Edits to a nanobody against a plasmid stabilization system protein

The target was a bacterial plasmid stabilization system protein, possibly a single domain of it.

Target sequence: MSQAYHLVWTANALEDLLEIIAYIKEDNPDAAERVYRSIREKAESSSFFPLKGRVVPELEREGITLYREIVAPPWRIIYRIMDERVYVMAIVDSRRNLEDLLLRKLLKK

Starting nanobody, numbered sequentially along the chain: QLQLVESGGGLVQAGGSMRLSCAASRNIGNYITGWHRQAPGKQRELVAKILSGWAIYADSVKGRFTISRDNTKNTVYLQMNSLKVEDTAVYYCAAKRPRESPEYWGQGTQVTVSS

Computed backbone of the complex, before any changes:
């Protein structure tokens, strides 16, 4: 079996995850748990098959090809590959207007 | 408004343990609460956050630090084990309601780890 890349959660991605869970929990705690598991499981899958996720289209239009995404509907998990590691960079809701948000989140240093 | 007061910091030898406490002035049950730290000359960084049963940790402290919360005392704890010199920093308690913009911060407590 091929070795998985090492999965690294950035602080921003962990904070995104917790904010998503906090929002859902107010109305439906069982759904929050399911979403938490779904997001973590899908993110881990990117460490086994890093090239399966497509380049983020909103960023590709701006000439930025470093970021890929994998989806745990309705959540987009934004990651990049570097030095045999997969960095989870952000988690965003696909049902929102995301171009400006993604540019701000990923281009802030 | 929400006030946060950290305590429990001080000097500790490497390999030792220390517990930080953060007392909140109000009920924090619906807050995301946690700890950040800032070493001299460095940017402030996430250490840990907790909401109900969901805790998240920075990679540098995972397995050594444990965050917990006692909602009856409106208090957040950080148990720090196997301390290293690089854990030396001012530790800040923070709390935020989900989706709301103001994040509340304590004044910080110094943790110094000596060899």
């Amino acid at each position: 079996m091929s070795q998985a890349y090492h999965l690294v959660w950035t602080a921003n991605a962990l904070e995104d995850l917790l904010e998503i869970i906090a929002y859902i929990k107010e109305d439906n705690p069982d759904a929050a748990e399911r979403v938490y598991r779904s997001i973590r499981e899908k993110a881990e899958s990117s460490s086994f098959f890093p090239l399966k996720g497509r380049v983020v289209p909103e960023l590709e239009r701006e000439g930025i090809t470093l970021y890929r995404e994998i989806v745990a509907p309705p959540w987009r998990i934004i990651y990049r590959i570097m030095d045999e590691r997969v960095y989870v960079m952000a988690i965003v809701d696909s049902r929102r207007n995301l171009e400006d948000l993604l540019l701000r989140k990923l281009l802030k240093k | 408004q929400l006030q946060l007061v950290e305590s429990g910091g001080g000097l500790v030898q490497a390999g030792g343990s220390m517990r930080l406490s953060c007392a909140a002035s109000r009920n924090i049950g619906n807050y995301i609460t946690g700890w950040h730290r800032q070493a001299p000359g460095k940017q402030r960084e996430l250490v840990a956050k907790i909401l109900s049963g969901w805790a998240i940790y920075a990679d540098s402290v995972k397995g050594r630090f444990t965050i917990s919360r006692d909602n009856t005392k409106n208090t957040v704890y950080l148990q720090m084990n196997s301390l290293k010199v690089e854990d030396t920093a001012v530790y800040y308690c923070a709390a935020k309601r989900p989706r709301e913009s103001p994040e509340y911060w304590g004044q910080g407590t110094q943790v110094t780890v000596s060899s």

All structures and outcomes here were computed by comparing predicted interfaces, and none was measured.

The first mutant carried N30E in CDR1, where the asparagine only grazed target E26. It was superior to the start by the score and became the reference, the design on which further edits were made. The glutamate found no stable partner, and binder I32 lost its contact with target A22, so the contacts do not explain the gain.

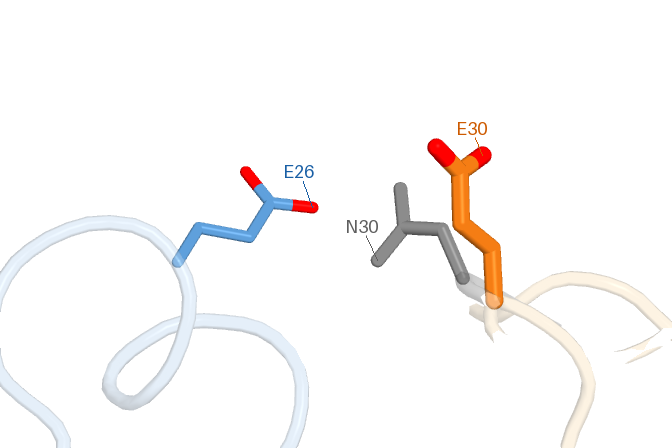
N30E near target E26, with the old side chain in gray, the new one in orange and the target in blue. Dashes in these pictures mark polar contacts in a single prediction; the description keeps to bonds found in a majority of the models.

S52Y replaced a CDR2 serine that lay just within reach of target K25. Computed binding went down sharply, and the serine stayed. The tyrosine rested against K25, while neighbouring binder L51 lost its own contact with that lysine. The ring may have displaced a more useful interaction.

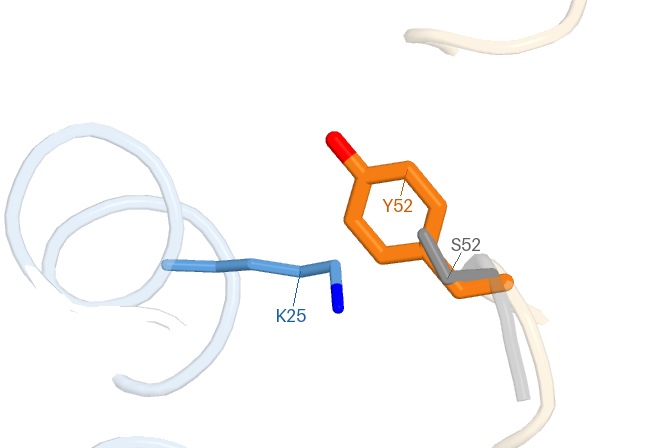
S52Y with target K25.

I56W changed a CDR2 isoleucine that sat against target L14 and L18. The edit was predicted to be very damaging and was dropped. The nanobody could no longer be placed reliably on the target. These leucines lie a helical turn apart, and an indole was probably too bulky for the space over them.

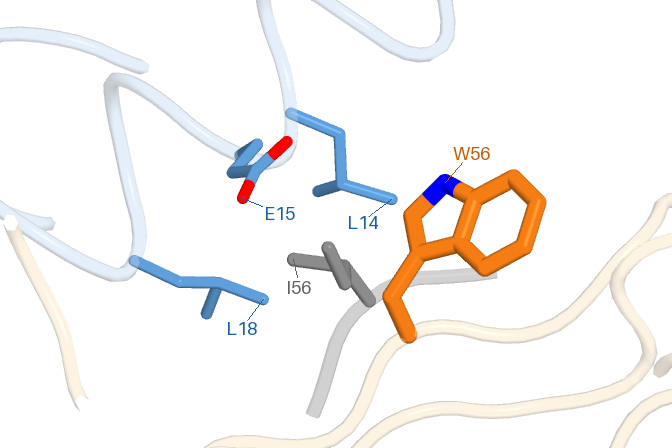
I56W with target L14, E15 and L18.

I32N/I56L altered binder I32 in CDR1, which touched target L18, along with I56, which touched target L14 and L18. This mutant was far inferior by the score and was set aside. No dependable binding mode emerged. A polar amide beside a leucine or the changed branching at 56 could have been responsible, but the pair did not separate the two.

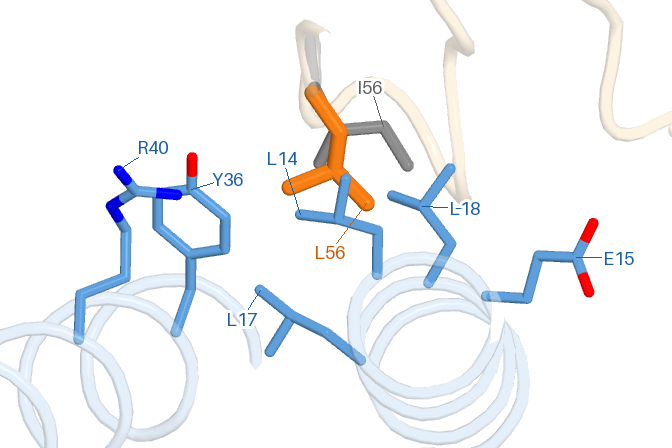
I56L from the double mutant, overlaid on the reference pose, with target L14, L17, L18 and Y36.

R99G removed a CDR3 arginine that leaned on target Y23 and made a backbone hydrogen bond to target E19. The predicted effect was positive, and this mutant became the reference. Glycine kept the hydrogen bond, and binder framework residue L46 gained contact with target L14. The Y23 contact was apparently dispensable, and a more flexible backbone may have let the loop settle better.

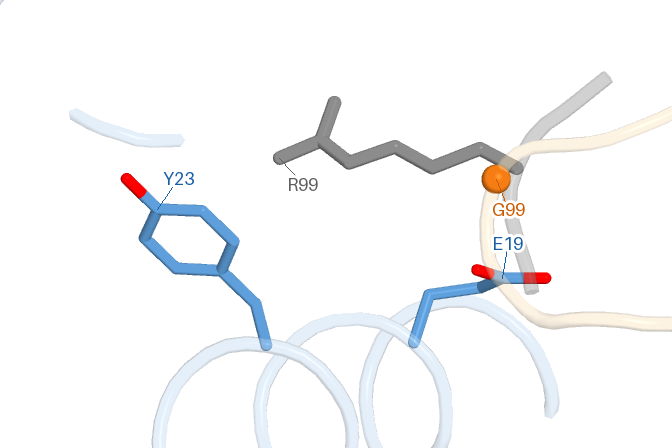
R99G with target E19 and Y23.

L51F exchanged a CDR2 leucine nestled among target I21, A22 and K25. The mutant was expected to be a weaker binder, so leucine was retained. Phenylalanine touched target L18, A22 and K25 but left I21. Binder I32 and S52 gained contacts, whereas binder L46 came away from target L14 and binder D59 lost its hydrogen bond to target H6. The ring plausibly nudged the whole nanobody off its preferred seat.

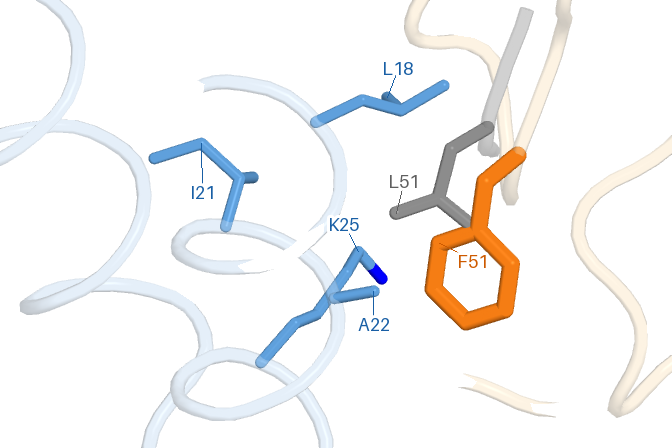
L51F with target L18, I21, A22 and K25.

I56L was then made alone, at the isoleucine covering target L14 and L18. Computed binding went down, and the reference stood. Leucine kept both contacts and also reached target L17 and Y36. Binder K49 shifted its packing from target E15 to L18, and binder K96 gained a salt bridge to E15. Wider contact evidently did not mean a better fit, perhaps because this site suits a side chain that branches close to the backbone.

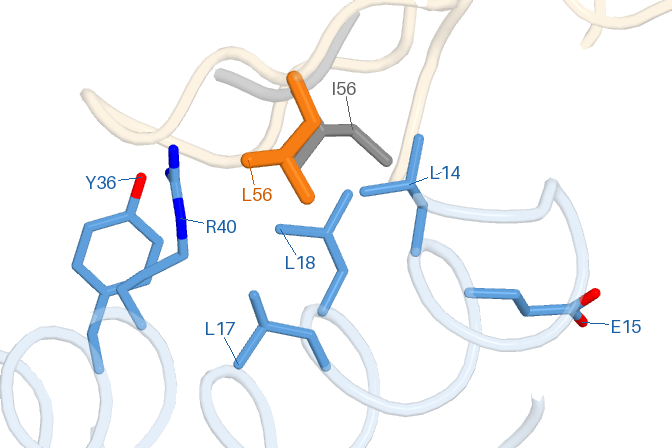
I56L with target L14, E15, L17, L18 and Y36.

P98A/G99S changed adjacent CDR3 residues, the proline resting on target A22 and the glycine bonded through its backbone to target E19. The predicted effect was strongly negative, and neither edit was kept. Serine still hydrogen bonded to E19, but alanine left A22 and only brushed target E26. The framework's contact with target L14 and hydrogen bond to target H6 also disappeared, despite some gains elsewhere. A change in loop shape was a likely cause, though either edit could have produced it.

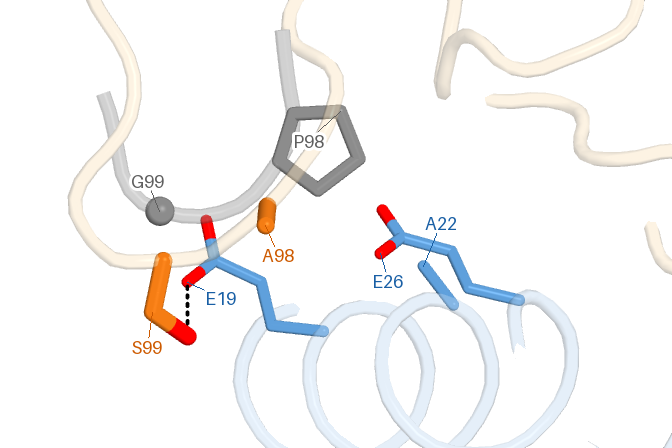
P98A/G99S with target E19, A22 and E26.

I56V/A58V shortened the isoleucine over target L14 and L18 and enlarged a CDR2 alanine that scarcely met L14. The pair was predicted to be advantageous and was carried into the new reference. Binder V56 held both leucines, while V58 remained at the fringe of L14. Valine keeps isoleucine's beta branching with less bulk, which may have eased the fit, but the contacts were essentially unchanged and neither edit can be credited alone.

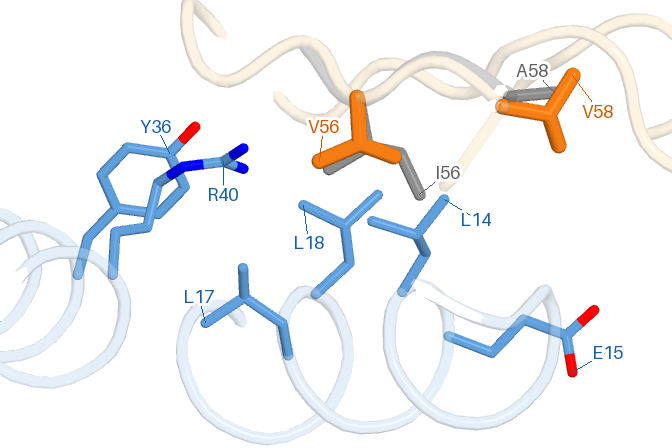
I56V/A58V with target L14, L17, L18 and Y36.

W54M/P98W replaced the proline on target A22 and a CDR2 tryptophan that lay against target I21, K25, A32, E33 and Y36, with a hydrogen bond to E33. Computed binding fell steeply, leaving the reference unchanged. The modelled complex was too uncertain to read contacts from. Losing the broad indole at 54, crowding the interface at 98, or both could account for that.

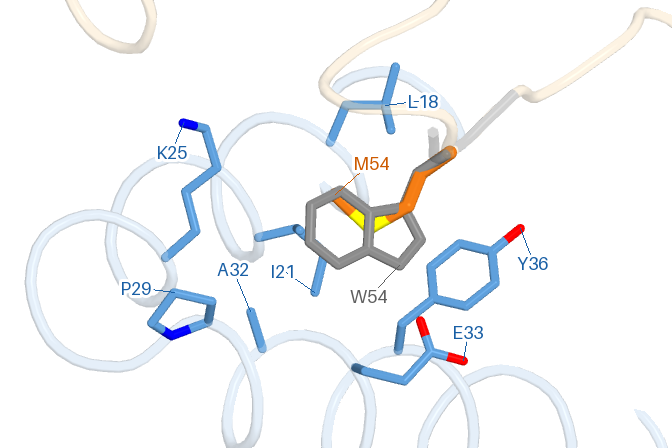
W54M from the double mutant, overlaid on the reference pose, with target I21, K25, A32, E33 and Y36.

V56L lengthened the valine that contacted target L14 and L18. By the score it was far inferior, and valine stayed. Leucine again extended to target Y36, and binder K49 again moved against target L18. Seeing the same rearrangement in two backgrounds supported the idea that leucine's shape disturbs this patch, even though it is suitably hydrophobic.

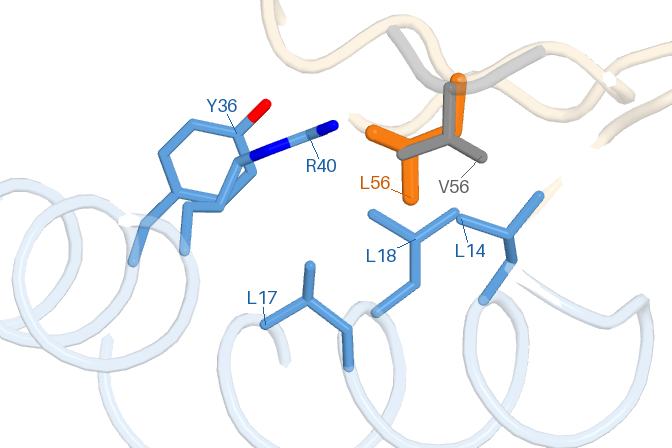
V56L with target L14, L18 and Y36.

K49Y/P98K took away a CDR2 lysine salt-bridged to target E15, together with the proline on target A22. The result was expected to be a much weaker binder and was discarded. Tyrosine lay against target E15 and L18 without pairing charges, and the new lysine touched target E19 in place of A22. Binder I32 lost target L18, and binder L51 lost target I21 and K25, suggesting that the disruption spread into the hydrophobic centre.

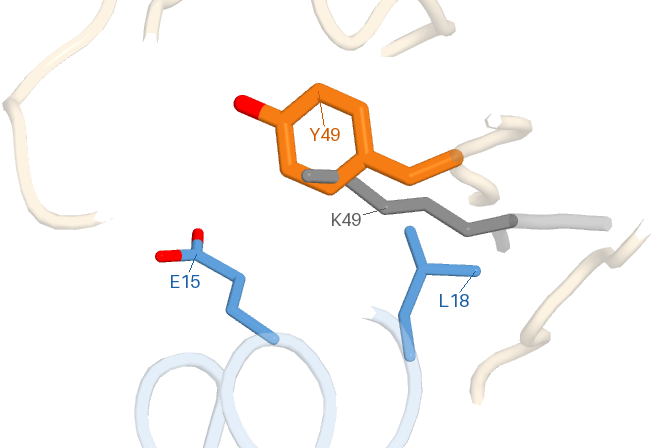
K49Y from the double mutant, with target E15 and L18.

S52R put a long, charged side chain in place of the serine that skimmed target K25. It was predicted to be highly damaging and was not kept. Arginine hydrogen bonded to the backbone of target I21, but binder L51 lost I21 and K25, and binder W54 also lost K25. As with tyrosine, a large residue here seemed to gain its contact at the expense of nearby packing.

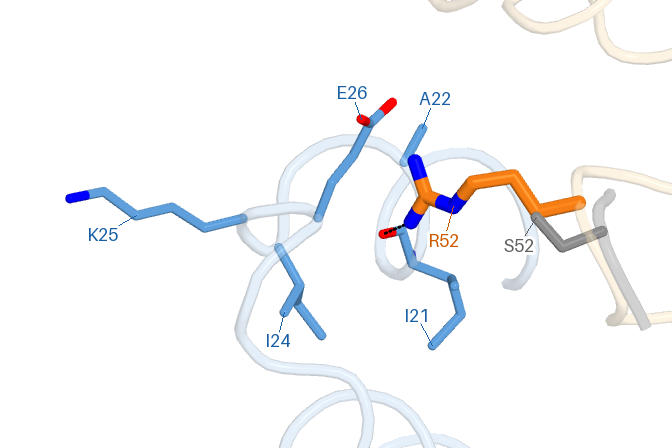
S52R with target I21, A22, I24, K25 and E26.

W54L substituted the tryptophan that spanned target I21, K25, A32, E33 and Y36. The predicted effect was large and negative, so tryptophan remained. No trustworthy placement was obtained. Leucine is hydrophobic, but it cannot donate the side-chain hydrogen bond to E33 and was probably too small to cover this surface.

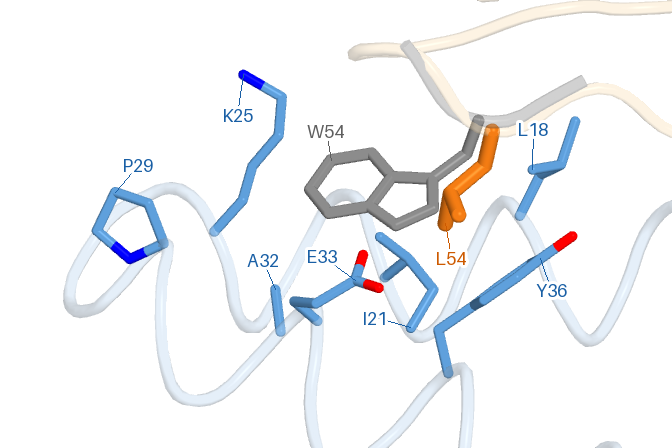
W54L overlaid on the reference pose, with target I21, K25, A32, E33 and Y36.

P98L changed only the proline sitting on target A22. Computed binding dropped a long way, and the edit was rejected. The prediction gave no convincing arrangement of the two proteins. Proline restrains the backbone and offers a compact nonpolar ring, and either property may matter opposite a small alanine.

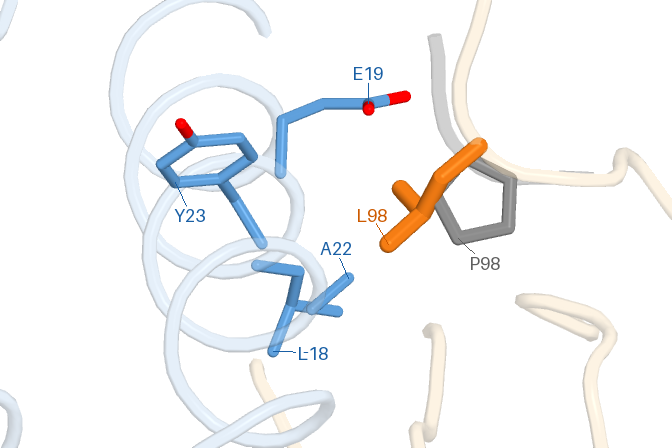
P98L overlaid on the reference pose, with target L18, E19, A22 and Y23.

K49Y by itself replaced the lysine paired with target E15. This mutant was inferior by the score, and lysine was kept. Tyrosine still touched E15, but the salt bridge was gone, and binder I32 lost contact with target E19. The missing charge pair was the likely cost. Since K49Y/P98K had fared worse against the same reference, P98K probably added damage of its own.

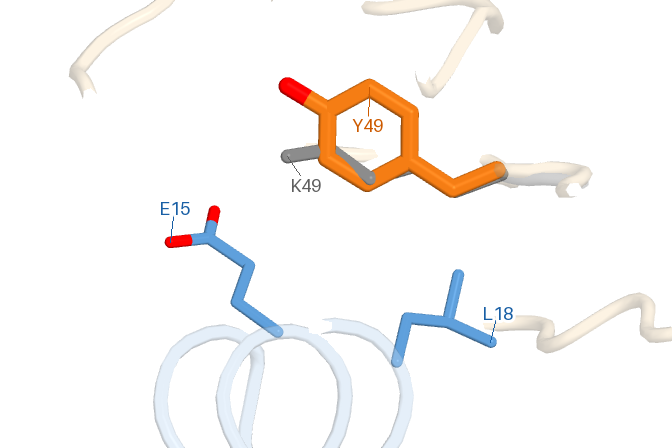
K49Y with target E15 and L18.

W54M was also made singly, at the tryptophan that bonded to target E33 and covered target I21, K25, A32 and Y36. A far weaker binder was expected, so the reference held. Its position on the target was unresolved. Flexible methionine apparently could not stand in for a flat, hydrogen-bonding ring, and this edit sufficed for a large predicted loss without P98W.

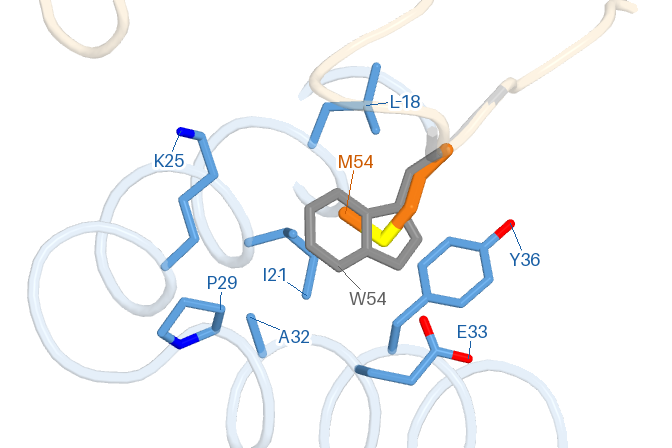
W54M overlaid on the reference pose, with target I21, K25, A32, E33 and Y36.

I32F enlarged the CDR1 isoleucine lying against target L18 and E19. It was predicted to be severely damaging, and isoleucine stayed. There was no reliable complex to inspect, but a rigid phenyl ring may simply have lacked room so close to the helix.

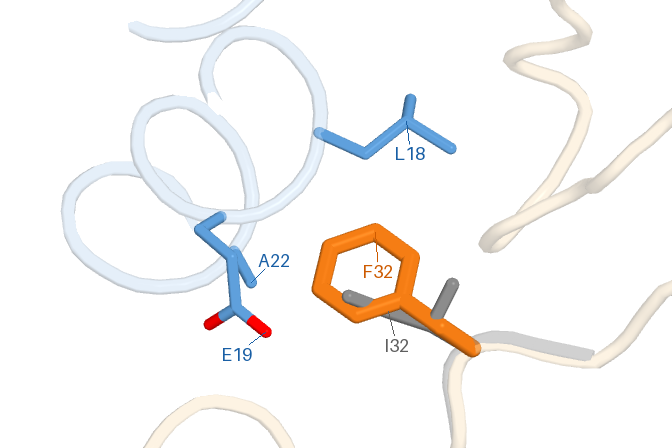
I32F overlaid on the reference pose, with target L18, E19 and A22.

The best design overall carried N30E/I56V/A58V/R99G. It was far superior to the start by the score, and its interface was predicted with confidence.

Final sequence: QLQLVESGGGLVQAGGSMRLSCAASRNIGEYITGWHRQAPGKQRELVAKILSGWAVYVDSVKGRFTISRDNTKNTVYLQMNSLKVEDTAVYYCAAKRPGESPEYWGQGTQVTVSS

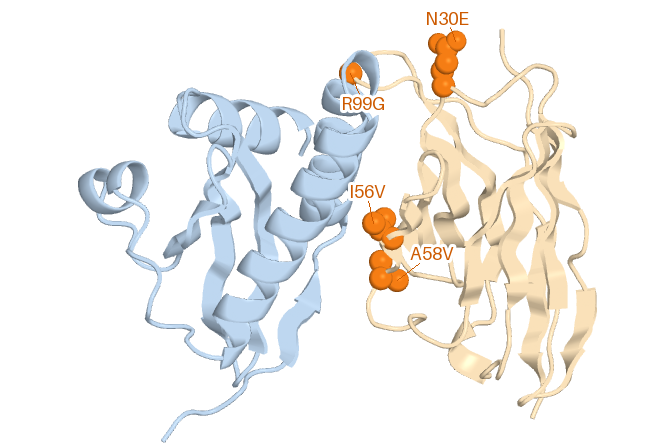
The whole final complex, with the target in pale blue, the nanobody in pale orange and side chains that differ from the start as orange spheres.

The predictions favored a binder that covers the target's helical surface with closely fitted hydrophobic side chains. That meant tryptophan at binder position 54, reaching from target I21 and K25 to A32 and Y36 and bonding to E33. It also meant leucine at 51 against target I21, A22 and K25, isoleucine at 32 against target L18 and E19, and proline at 98 on target A22. Position 56 did best with a compact, beta-branched residue over target L14 and L18, with valine favored when accompanied by valine at 58.

Around that centre, the favored design paired binder K49 with target E15 and binder K96 with target E19. Framework L46 met target A11 and L14, and framework D59 bonded to target H6, although of these binder residues only K49 was varied. Glycine at 99 was enough for the backbone bond to E19, and glutamate at 30 was favored without an evident partner. The predictions argued against bulky residues at 52, aromatic rings at 32, 51 or 56, leucine at 56, and giving up the binder's K49, W54 or P98. New contacts were a poor guide on their own, since they often came with the loss of existing ones.